Target: DUF2087 domain-containing protein from Schistocephalus solidus (possibly one domain of it): MPWVARAALKSRRQHAGKSVVDFQRHLRVLAWQAYPNESLTELEVRILEKFVDGISRPEIRRQFLRDFPSSRKVALDIARREEAIYTACPLVQVSFPSSFGCH
Starting design, an antibody Fv with chains VH and VL: VH: QVQLQETGGGLVQPGGSMKISCVTSGFTSKNYDYSWVRQSPGKGLEWVAEILDENDGGTTYYAPSVKGRFTVSRDDSQNMVYLQMNNLRAEDTGIYYCAQSSGYKTFFDYWGQGTTVTVSS VL: DIVLTQTPLTLPVSPGQRATISCRASQSLSIGGGGTLNWYQQKPGQPPKLLVHAASKLASGVPARFSGSGSGTDFTLTIHPVEPEDFATYYCQQFYASPYTFGGGTKLEIK
The structures, and the verdicts on whether a change strengthens, weakens or preserves binding, all come from computation, not from measurement.

## Trial 1: VH 103 and 106, VL 33 and 96

Residues are numbered sequentially along each chain. The starting design is the first template. In VH CDR-H3, the mutant has lysine in place of Gly103 and glycine in place of Thr106. In VL, it has methionine in place of Gly33 (CDR-L1) and arginine in place of Tyr96 (CDR-L3). The template's placement on the target is not reliably modelled, so the old residues' contacts are unknown.

The mutant is predicted to be damaging, and the template stays. Its own placement is equally uncertain, so contacts offer no explanation.

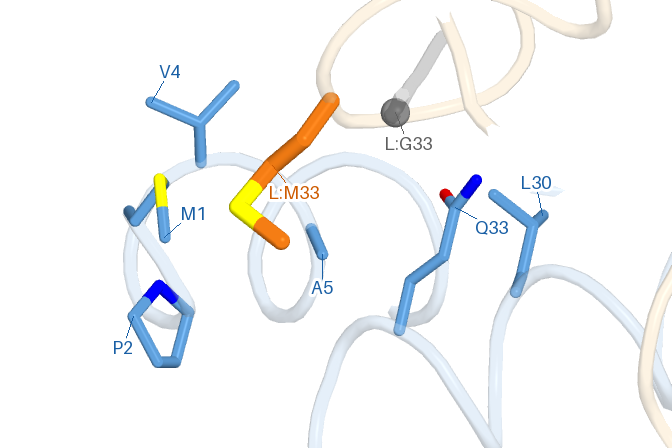
Close-up of methionine in place of VL Gly33, old side chain gray and new one orange, with target residues including Val4, Leu30 and Gln33 in blue. Throughout, dashed lines are the polar contacts of just the one model drawn; the text follows the consensus of the predictions, so the two can differ.

## Trial 2: VH 55 and 56, VL 31 and 98

Two changes fall in CDR-H2: aspartate in place of VH Asn55 and serine in place of VH Asp56. Two are in VL: leucine in place of Ile31 (CDR-L1) and asparagine in place of Ser98 (CDR-L3). The old contacts are again unknown.

Together the changes are predicted to be strongly advantageous, and all four enter the new template. The model now shows a definite interface. The backbone of VH Asp55 hydrogen-bonds to the target's Arg72, and the residue lies against the target's Lys73. VH Ser56 hydrogen-bonds to the target's Gln24 and Arg28, while VL Leu31 rests on the target's His26 and Leu30. VL Asn98 has no steady contact. An acid beside Lys73 probably helps, but the four changes cannot be separated.

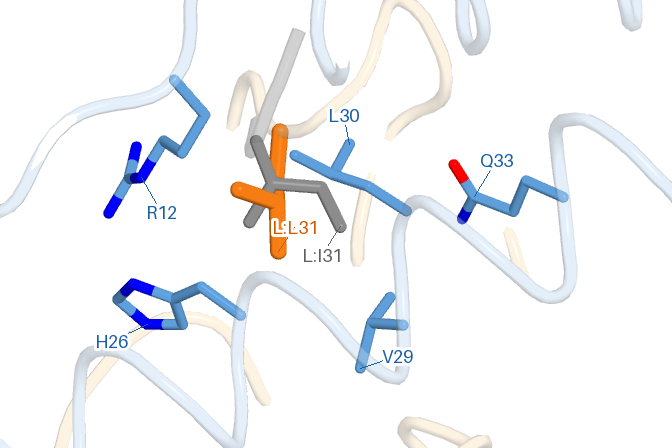
Close-up of leucine in place of VL Ile31, with target residues including His26 and Leu30.

## Trial 3: VH 53, 56 and 57

This mutant alters three neighbors in CDR-H2: proline in place of Asp53, aspartate in place of Ser56 and leucine in place of Gly57. In the template, Asp53 forms a salt bridge with the target's Arg28, Ser56 hydrogen-bonds to Gln24 and Arg28, and Gly57 only grazes Arg80.

The combination is predicted to be strongly damaging, so the template is kept. Pro53 has no steady contact, but Asp56 forms salt bridges with the target's Arg28 and Arg72, and Leu57 settles against Leu76, Asp77 and Arg80. VH Asp33 and Glu54 also gain salt bridges, to Arg28 and Lys73. Proline cannot replace the charge of Asp53, which may matter, yet the contacts as a whole do not explain so large a drop.

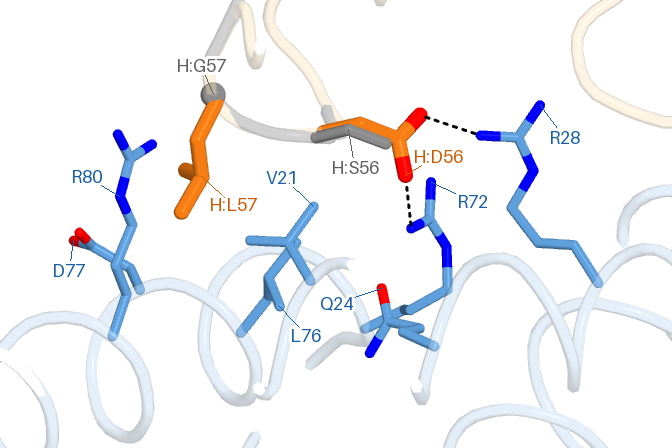
Close-up of aspartate in place of VH Ser56 and leucine in place of VH Gly57, with target residues including Gln24, Arg28, Leu76 and Arg80.

## Trial 4: VH 33, 50 and 55, VL 100

Here valine takes the place of VH Asp33 (CDR-H1), and glutamine replaces both VH Glu50 and VH Asp55 (CDR-H2). In CDR-L3, tryptophan stands in place of VL Tyr100. Asp33 and Glu50 both form salt bridges with the target's Arg25, Tyr100 hydrogen-bonds to that same arginine, and Asp55 sits by Arg72 and Lys73.

A strongly damaging effect is predicted, and the template does not change. The mutant has no dependable placement. A likely reason is charge: three acids facing a basic surface become neutral at once.

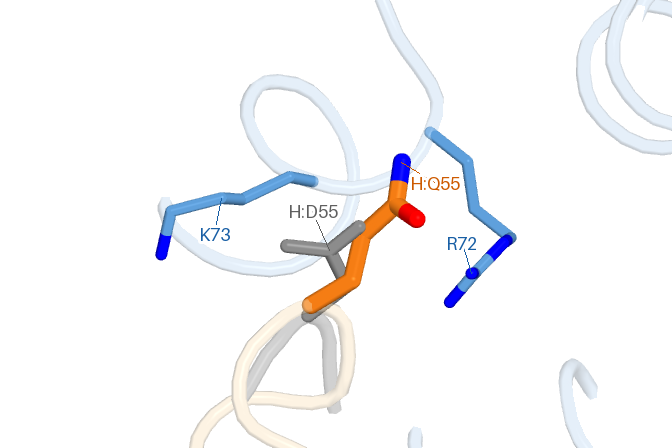
Close-up of glutamine in place of VH Asp55, laid onto the template's pose, with the target's Arg72 and Lys73.

## Trial 5: VH 56 and 103, VL 32

The changes are tyrosine in place of VH Ser56 (CDR-H2), aspartate in place of VH Gly103 (CDR-H3) and phenylalanine in place of VL Gly32 (CDR-L1). Ser56 hydrogen-bonds to the target's Gln24 and Arg28. Gly103 lies lightly near Arg25, Arg28 and Val29, and Gly32 near Val4, Leu30 and Gln33.

The mutant is predicted to be strongly damaging and is set aside. Its contacts cannot be read with confidence. Crowding where the two glycines sit close to the target is one possible reason.

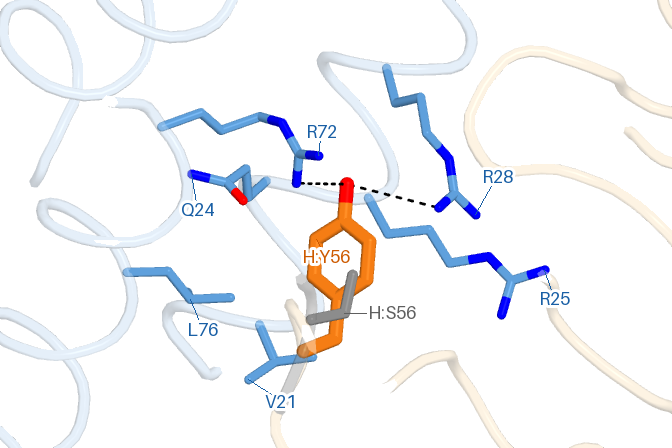
Close-up of tyrosine in place of VH Ser56, with target residues including Gln24, Arg28 and Arg72.

## Trial 6: VH 53 and 106, VL 31

Arginine comes in place of VH Asp53 (CDR-H2), isoleucine in place of VH Thr106 (CDR-H3) and serine in place of VL Leu31 (CDR-L1). The old residues contribute, in turn, a salt bridge with the target's Arg28, a contact with Val29, and a contact with His26 and Leu30.

Predicted outcome: strongly damaging, with the template unchanged. No reliable interface emerges for the mutant. Arg53 would probably repel Arg28, where Asp53 attracts it, though the other two changes may contribute.

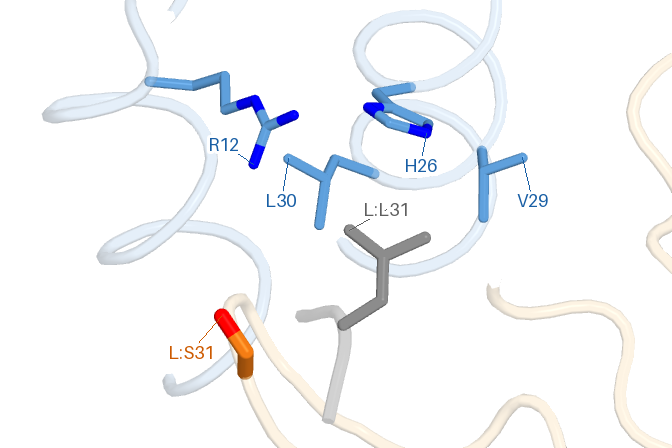
Close-up of serine in place of VL Leu31, laid onto the template's pose, with target residues including His26 and Leu30.

## Trial 7: VH 55, 56 and 103, VL 33

Glutamate is placed at three VH positions, in place of Asp55 and Ser56 (CDR-H2) and Gly103 (CDR-H3), and tryptophan in place of VL Gly33 (CDR-L1). Asp55 sits by the target's Arg72 and Lys73, and Ser56 hydrogen-bonds to Gln24 and Arg28. The two glycines make only slight contacts, VL Gly33 with Val4.

Once more the mutant is predicted to be strongly damaging, and the template carries on. Its placement is uncertain. Glu55 keeps the negative charge of Asp55, so loss of charge there cannot be the reason, and the contacts do not supply another.

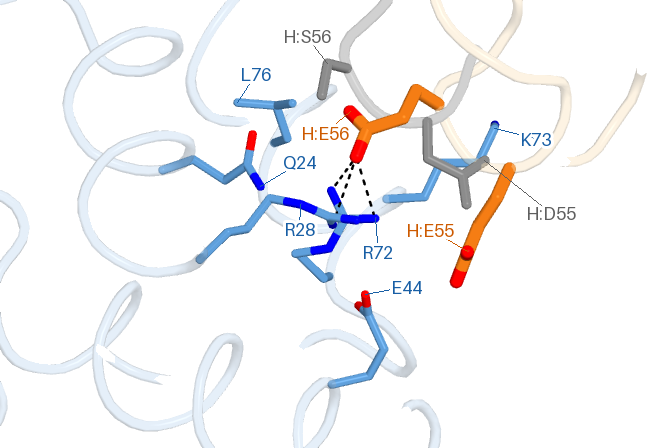
Close-up of glutamate in place of VH Asp55 and VH Ser56, with target residues including Gln24, Arg28, Arg72 and Lys73.

## Trial 8: VH 54, 56 and 104, VL 100

In CDR-H2, tryptophan stands in place of VH Glu54 and glycine in place of VH Ser56. Aspartate comes in place of VH Tyr104 (CDR-H3), and phenylalanine in place of VL Tyr100 (CDR-L3). Tyr104 is a central residue: it covers the target's Arg28, Trp32 and Leu40 and hydrogen-bonds to Glu44. Ser56 and VL Tyr100 also hydrogen-bond to the target, while Glu54 lies only loosely near Lys73.

The prediction is strongly damaging, and the template remains. No trustworthy placement is modelled. Aspartate lacks the aromatic ring that covers Trp32 and Leu40, a probable part of the loss.

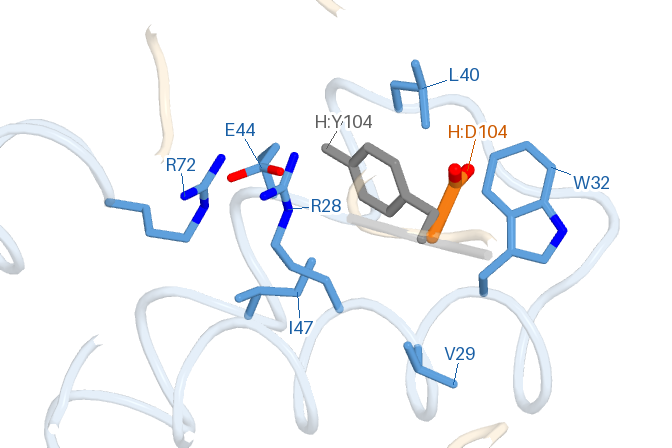
Close-up of aspartate in place of VH Tyr104, laid onto the template's pose, with target residues including Arg28, Trp32, Leu40 and Glu44.

## Trial 9: VL 31, 33 and 57

All three changes are in VL: aspartate in place of both Leu31 and Gly33 in CDR-L1, and isoleucine in place of Lys57 in CDR-L2. Leu31 rests on the target's His26 and Leu30, Gly33 has a slight contact with Val4, and Lys57 has none that is steady.

This mutant is predicted to be advantageous and becomes the new template with all three changes. Asp33 forms a salt bridge with the target's Arg12 and touches His26. Asp31 has no steady contact, and Ile57 only brushes Met1. Elsewhere, VH Phe107 now meets Trp32. The new charge pairing at Arg12 is the likeliest benefit, though the changes are not tested apart.

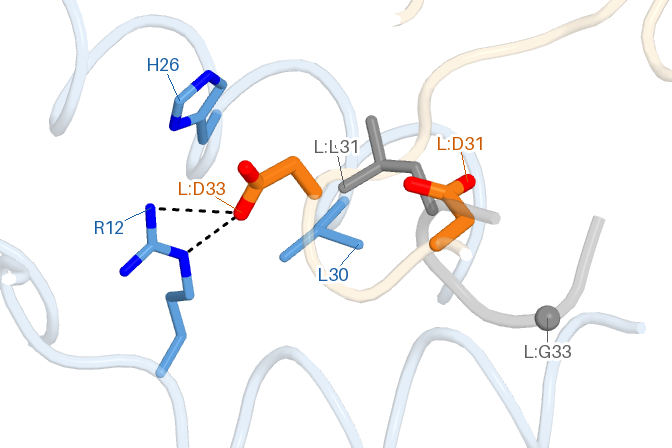
Close-up of aspartate in place of VL Gly33 and VL Leu31, the old binder laid onto the new pose, with the target's Arg12, His26 and Leu30.

## Trial 10: VH 33, 59, 103 and 104

This VH mutant has asparagine in place of Asp33 (CDR-H1) and Tyr104 (CDR-H3), and leucine in place of Thr59 (CDR-H2) and Gly103 (CDR-H3). Asp33 lies near the target's Arg25, Thr59 against Val21, and Gly103 near Arg25, Arg28 and Val29. Tyr104 covers Arg28, Trp32 and Leu40 and hydrogen-bonds to Glu44.

It is predicted to be strongly damaging, leaving the template in place. The binder shifts on the target. Asn104 keeps only Trp32, Leu59 moves to Leu76 and Arg80, and Leu103 rests on Arg28. VH Ser56 loses its hydrogen bond to Gln24, and VH Asp55 comes near the like-charged Glu44. The smaller, non-aromatic Asn104 probably anchors less well.

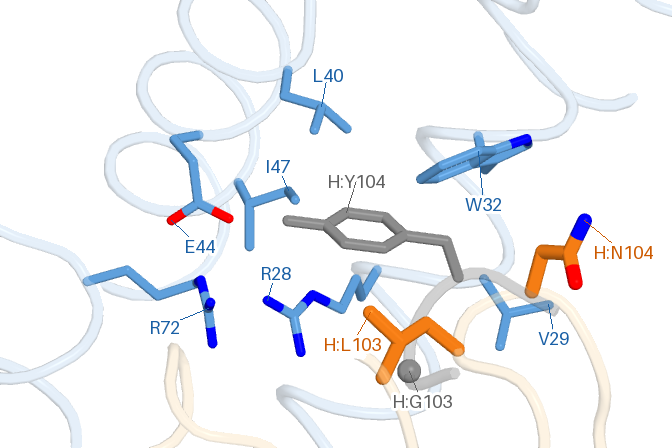
Close-up of asparagine in place of VH Tyr104 and leucine in place of VH Gly103, with target residues including Arg28, Trp32, Leu40 and Glu44.

## Trial 11: VH 50 and 53, VL 32

Glycine comes in place of VH Glu50 and tyrosine in place of VH Asp53, both in CDR-H2, with glutamine in place of VL Gly32 in CDR-L1. Glu50 and Asp53 form salt bridges with the target's Arg25 and Arg28. VL Gly32 lies close to Ala8, Arg12 and Leu30.

The changes are predicted to be strongly damaging, and none is kept. The mutant's contacts are unresolved. Neither glycine nor tyrosine can supply the lost negative charges, a plausible cause.

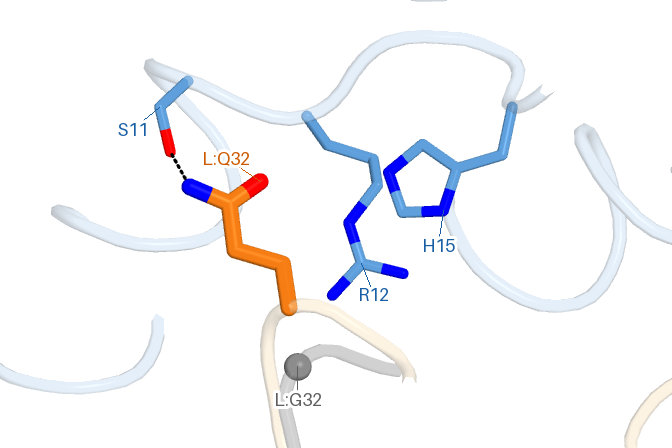
Close-up of glutamine in place of VL Gly32, with the target's Ser11, Arg12 and His15.

## Trial 12: VH 53 and 55

Two CDR-H2 acids are replaced: leucine in place of VH Asp53 and serine in place of VH Asp55. The first pairs with the target's Arg28, and the second lies against Lys73.

With only these two changes, the mutant is still predicted to be strongly damaging, so the template holds. Its placement is unclear. Both replacements are uncharged, which probably weakens the attraction to this basic patch.

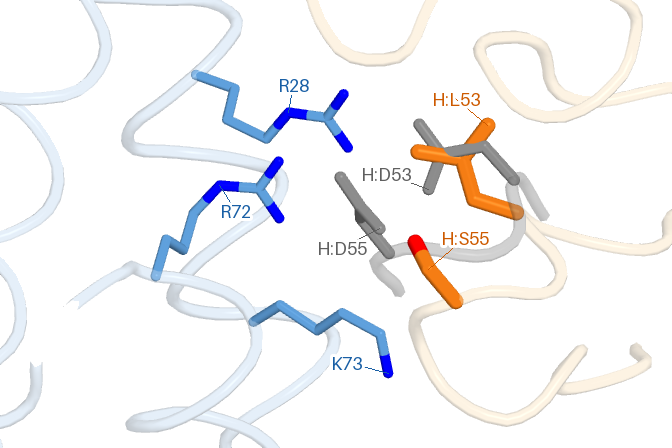
Close-up of serine in place of VH Asp55 and leucine in place of VH Asp53, laid onto the template's pose, with the target's Arg28, Arg72 and Lys73.

## Trial 13: VH 52, VL 95

Isoleucine is introduced in place of VH Leu52 (CDR-H2), and glycine in place of VL Phe95 (CDR-L3). Leu52 rests on the target's Arg25, which Phe95 just reaches.

This pair is predicted to be strongly damaging, and the template survives. The new contacts are not reliably modelled. Leucine and isoleucine are similar in size and greasiness, so the old contacts do not explain the size of the effect.

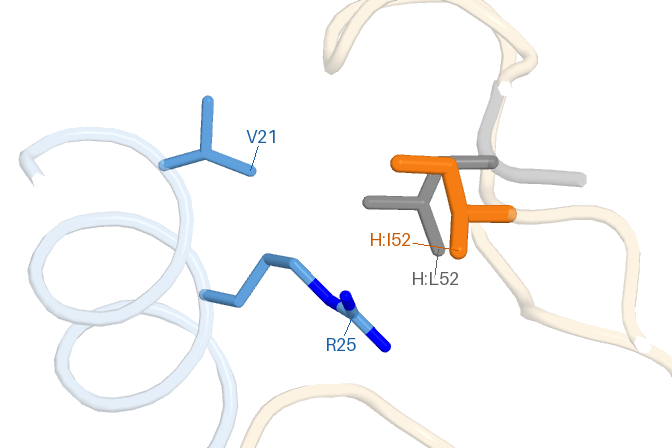
Close-up of isoleucine in place of VH Leu52, with the target's Val21 and Arg25.

## Trial 14: VH 55 and 56, VL 33 and 57

Asparagine comes in place of VH Asp55 and aspartate in place of VH Ser56, restoring the starting residues in CDR-H2. In VL, asparagine stands in place of Asp33 (CDR-L1), and lysine returns in place of Ile57 (CDR-L2). Asp55 lies against the target's Lys73, Ser56 hydrogen-bonds to Gln24 and Arg28, Asp33 pairs with Arg12, and Ile57 brushes Met1.

The mutant is predicted to be strongly damaging and is not carried forward. No dependable interface is modelled. Asparagine at VL 33 cannot keep the salt bridge to Arg12, one likely cost among several.

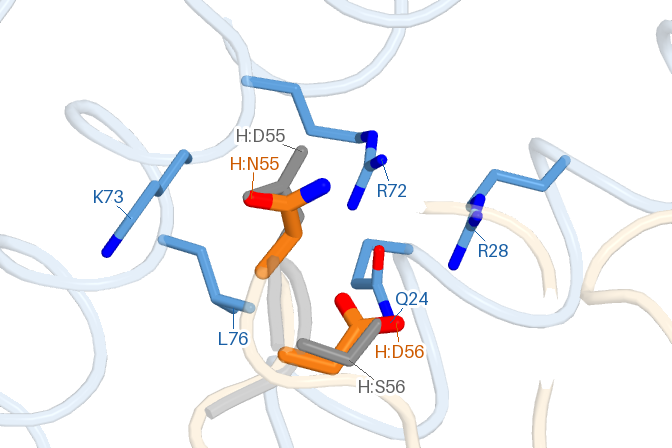
Close-up of aspartate in place of VH Ser56 and asparagine in place of VH Asp55, laid onto the template's pose, with target residues including Gln24, Arg28 and Lys73.

## Trial 15: VH 56 and 57, VL 33 and 56

The CDR-H2 changes are isoleucine in place of VH Ser56 and alanine in place of VH Gly57. In VL, leucine comes in place of Asp33 (CDR-L1) and threonine in place of Ser56 (CDR-L2). VH Ser56 and VL Asp33 hold the target's Gln24 and Arg28, and Arg12, respectively. VH Gly57 and VL Ser56 have only slight contacts, with Arg80 and Met1.

A strongly damaging effect is predicted, and the template is retained. The new contacts remain unknown. Isoleucine and leucine have no polar group to replace those interactions, which may be the reason.

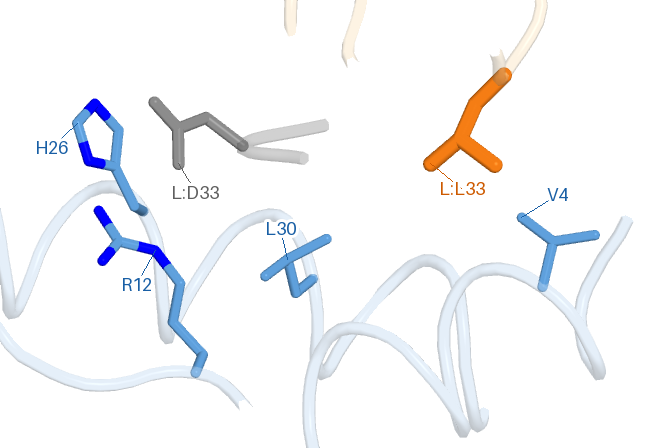
Close-up of leucine in place of VL Asp33, laid onto the template's pose, with target residues including Arg12 and His26.

## Trial 16: VH 53, 55 and 103, VL 100

Threonine is put in place of VH Asp53 and glutamate in place of VH Asp55 (CDR-H2), leucine in place of VH Gly103 (CDR-H3) and tryptophan in place of VL Tyr100 (CDR-L3). Asp53 pairs with the target's Arg28, Asp55 lies against Lys73, Gly103 sits near Arg25, Arg28 and Val29, and Tyr100 hydrogen-bonds to Arg25.

The mutant is predicted to be strongly damaging; the template continues. Its placement is not dependable. Threonine carries no charge to pair with Arg28, a probable contributor.

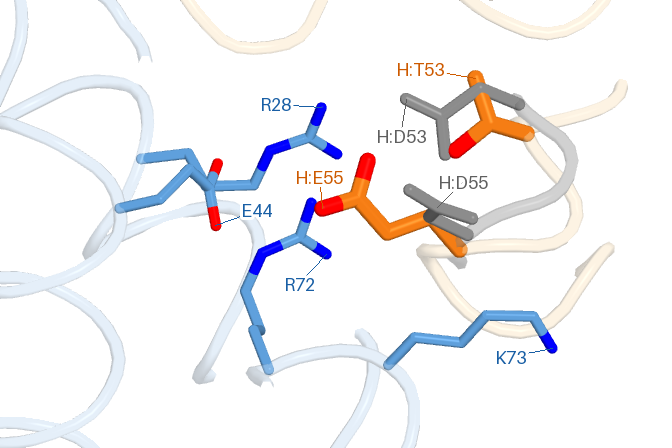
Close-up of glutamate in place of VH Asp55 and threonine in place of VH Asp53, laid onto the template's pose, with target residues including Arg28 and Lys73.

## Trial 17: VH 104, VL 56

Serine comes in place of VH Tyr104 (CDR-H3), and glycine in place of VL Ser56 (CDR-L2). Tyr104 covers the target's Arg28, Trp32 and Leu40 and hydrogen-bonds to Glu44, whereas VL Ser56 only brushes Met1.

Strong damage is predicted, and the template is not replaced. The mutant's contacts are uncertain. Serine is far smaller and has no ring, so losing the cover over Trp32 and Leu40 is the likelier cause.

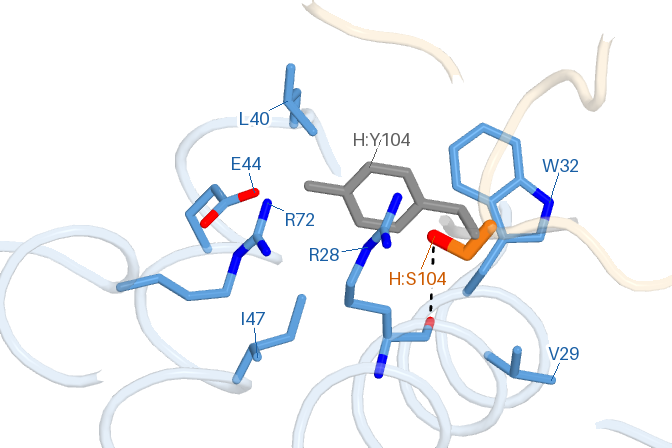
Close-up of serine in place of VH Tyr104, with target residues including Arg28, Trp32, Leu40 and Glu44.

## Trial 18: VH 57 and 58

Both changes are in CDR-H2: leucine in place of VH Gly57 and serine in place of VH Gly58. Gly57 just reaches the target's Arg80, and Gly58 has no steady contact.

The pair is predicted to be advantageous, and both changes join the template. Leu57 now lies across the target's Lys73, Leu76, Asp77 and Arg80, while Ser58 still has no steady contact. VH Glu54 gains a salt bridge with Lys73, and VH Thr59 a hydrogen bond to Arg80, although VH Phe107 loses Trp32. The larger greasy surface of Leu57 is the likely gain, here with Asp53 and Ser56 intact.

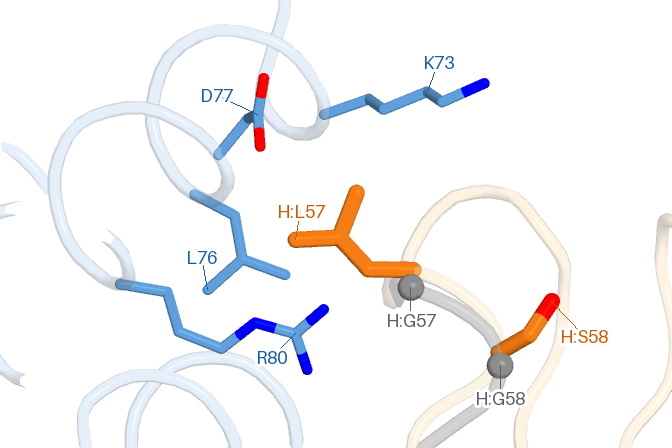
Close-up of leucine in place of VH Gly57 and serine in place of VH Gly58, with the target's Lys73, Leu76, Asp77 and Arg80.

## The best design

The last mutant is the overall best, predicted to be far better than the starting design: VH: QVQLQETGGGLVQPGGSMKISCVTSGFTSKNYDYSWVRQSPGKGLEWVAEILDEDSLSTTYYAPSVKGRFTVSRDDSQNMVYLQMNNLRAEDTGIYYCAQSSGYKTFFDYWGQGTTVTVSS VL: DIVLTQTPLTLPVSPGQRATISCRASQSLSDGDGGTLNWYQQKPGQPPKLLVHAASILASGVPARFSGSGSGTDFTLTIHPVEPEDFATYYCQQFYANPYTFGGGTKLEIK

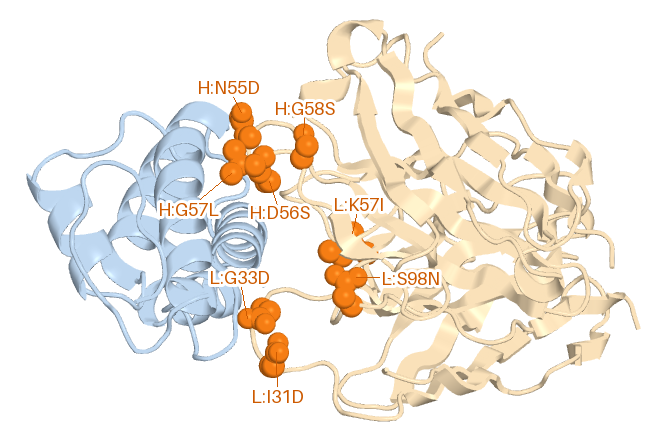
The whole final complex, target pale blue and binder pale orange, with side chains that differ from the start as orange spheres.

## What this target wants from a binder

The predictions favor an acidic CDR-H2 against a basic helical surface. VH Glu50, Asp53 and Glu54 pair with the target's Arg25, Arg28 and Lys73, and Asp55 sits by Arg72 and Lys73. Every replacement tried at these positions belongs to a damaging mutant, including glutamate for Asp55, so length may matter as well as charge. Since changes always came together, no single position is proven essential.

VH 56 favors a small polar residue: serine outlasts aspartate, glutamate, tyrosine, glycine and isoleucine. VH 57 favors leucine against Leu76 and its neighbors, provided the surrounding loop is kept; the same leucine appears in a damaging mutant alongside changes at 53 and 56.

VH 104 favors tyrosine, which combines an aromatic ring over Trp32 and Leu40 with a hydrogen bond to Glu44. VL Tyr100 likewise outlasts phenylalanine and tryptophan, consistent with a need for its hydrogen bond to Arg25. At VL 33, aspartate suits Arg12, whereas methionine, tryptophan, asparagine and leucine all appear in damaging mutants.

The predictions advise against neutral or basic residues facing the arginines, against small replacements for VH Tyr104, and against side chains added at VH Gly103 or VL Gly32, with the caution that each was tested only in company.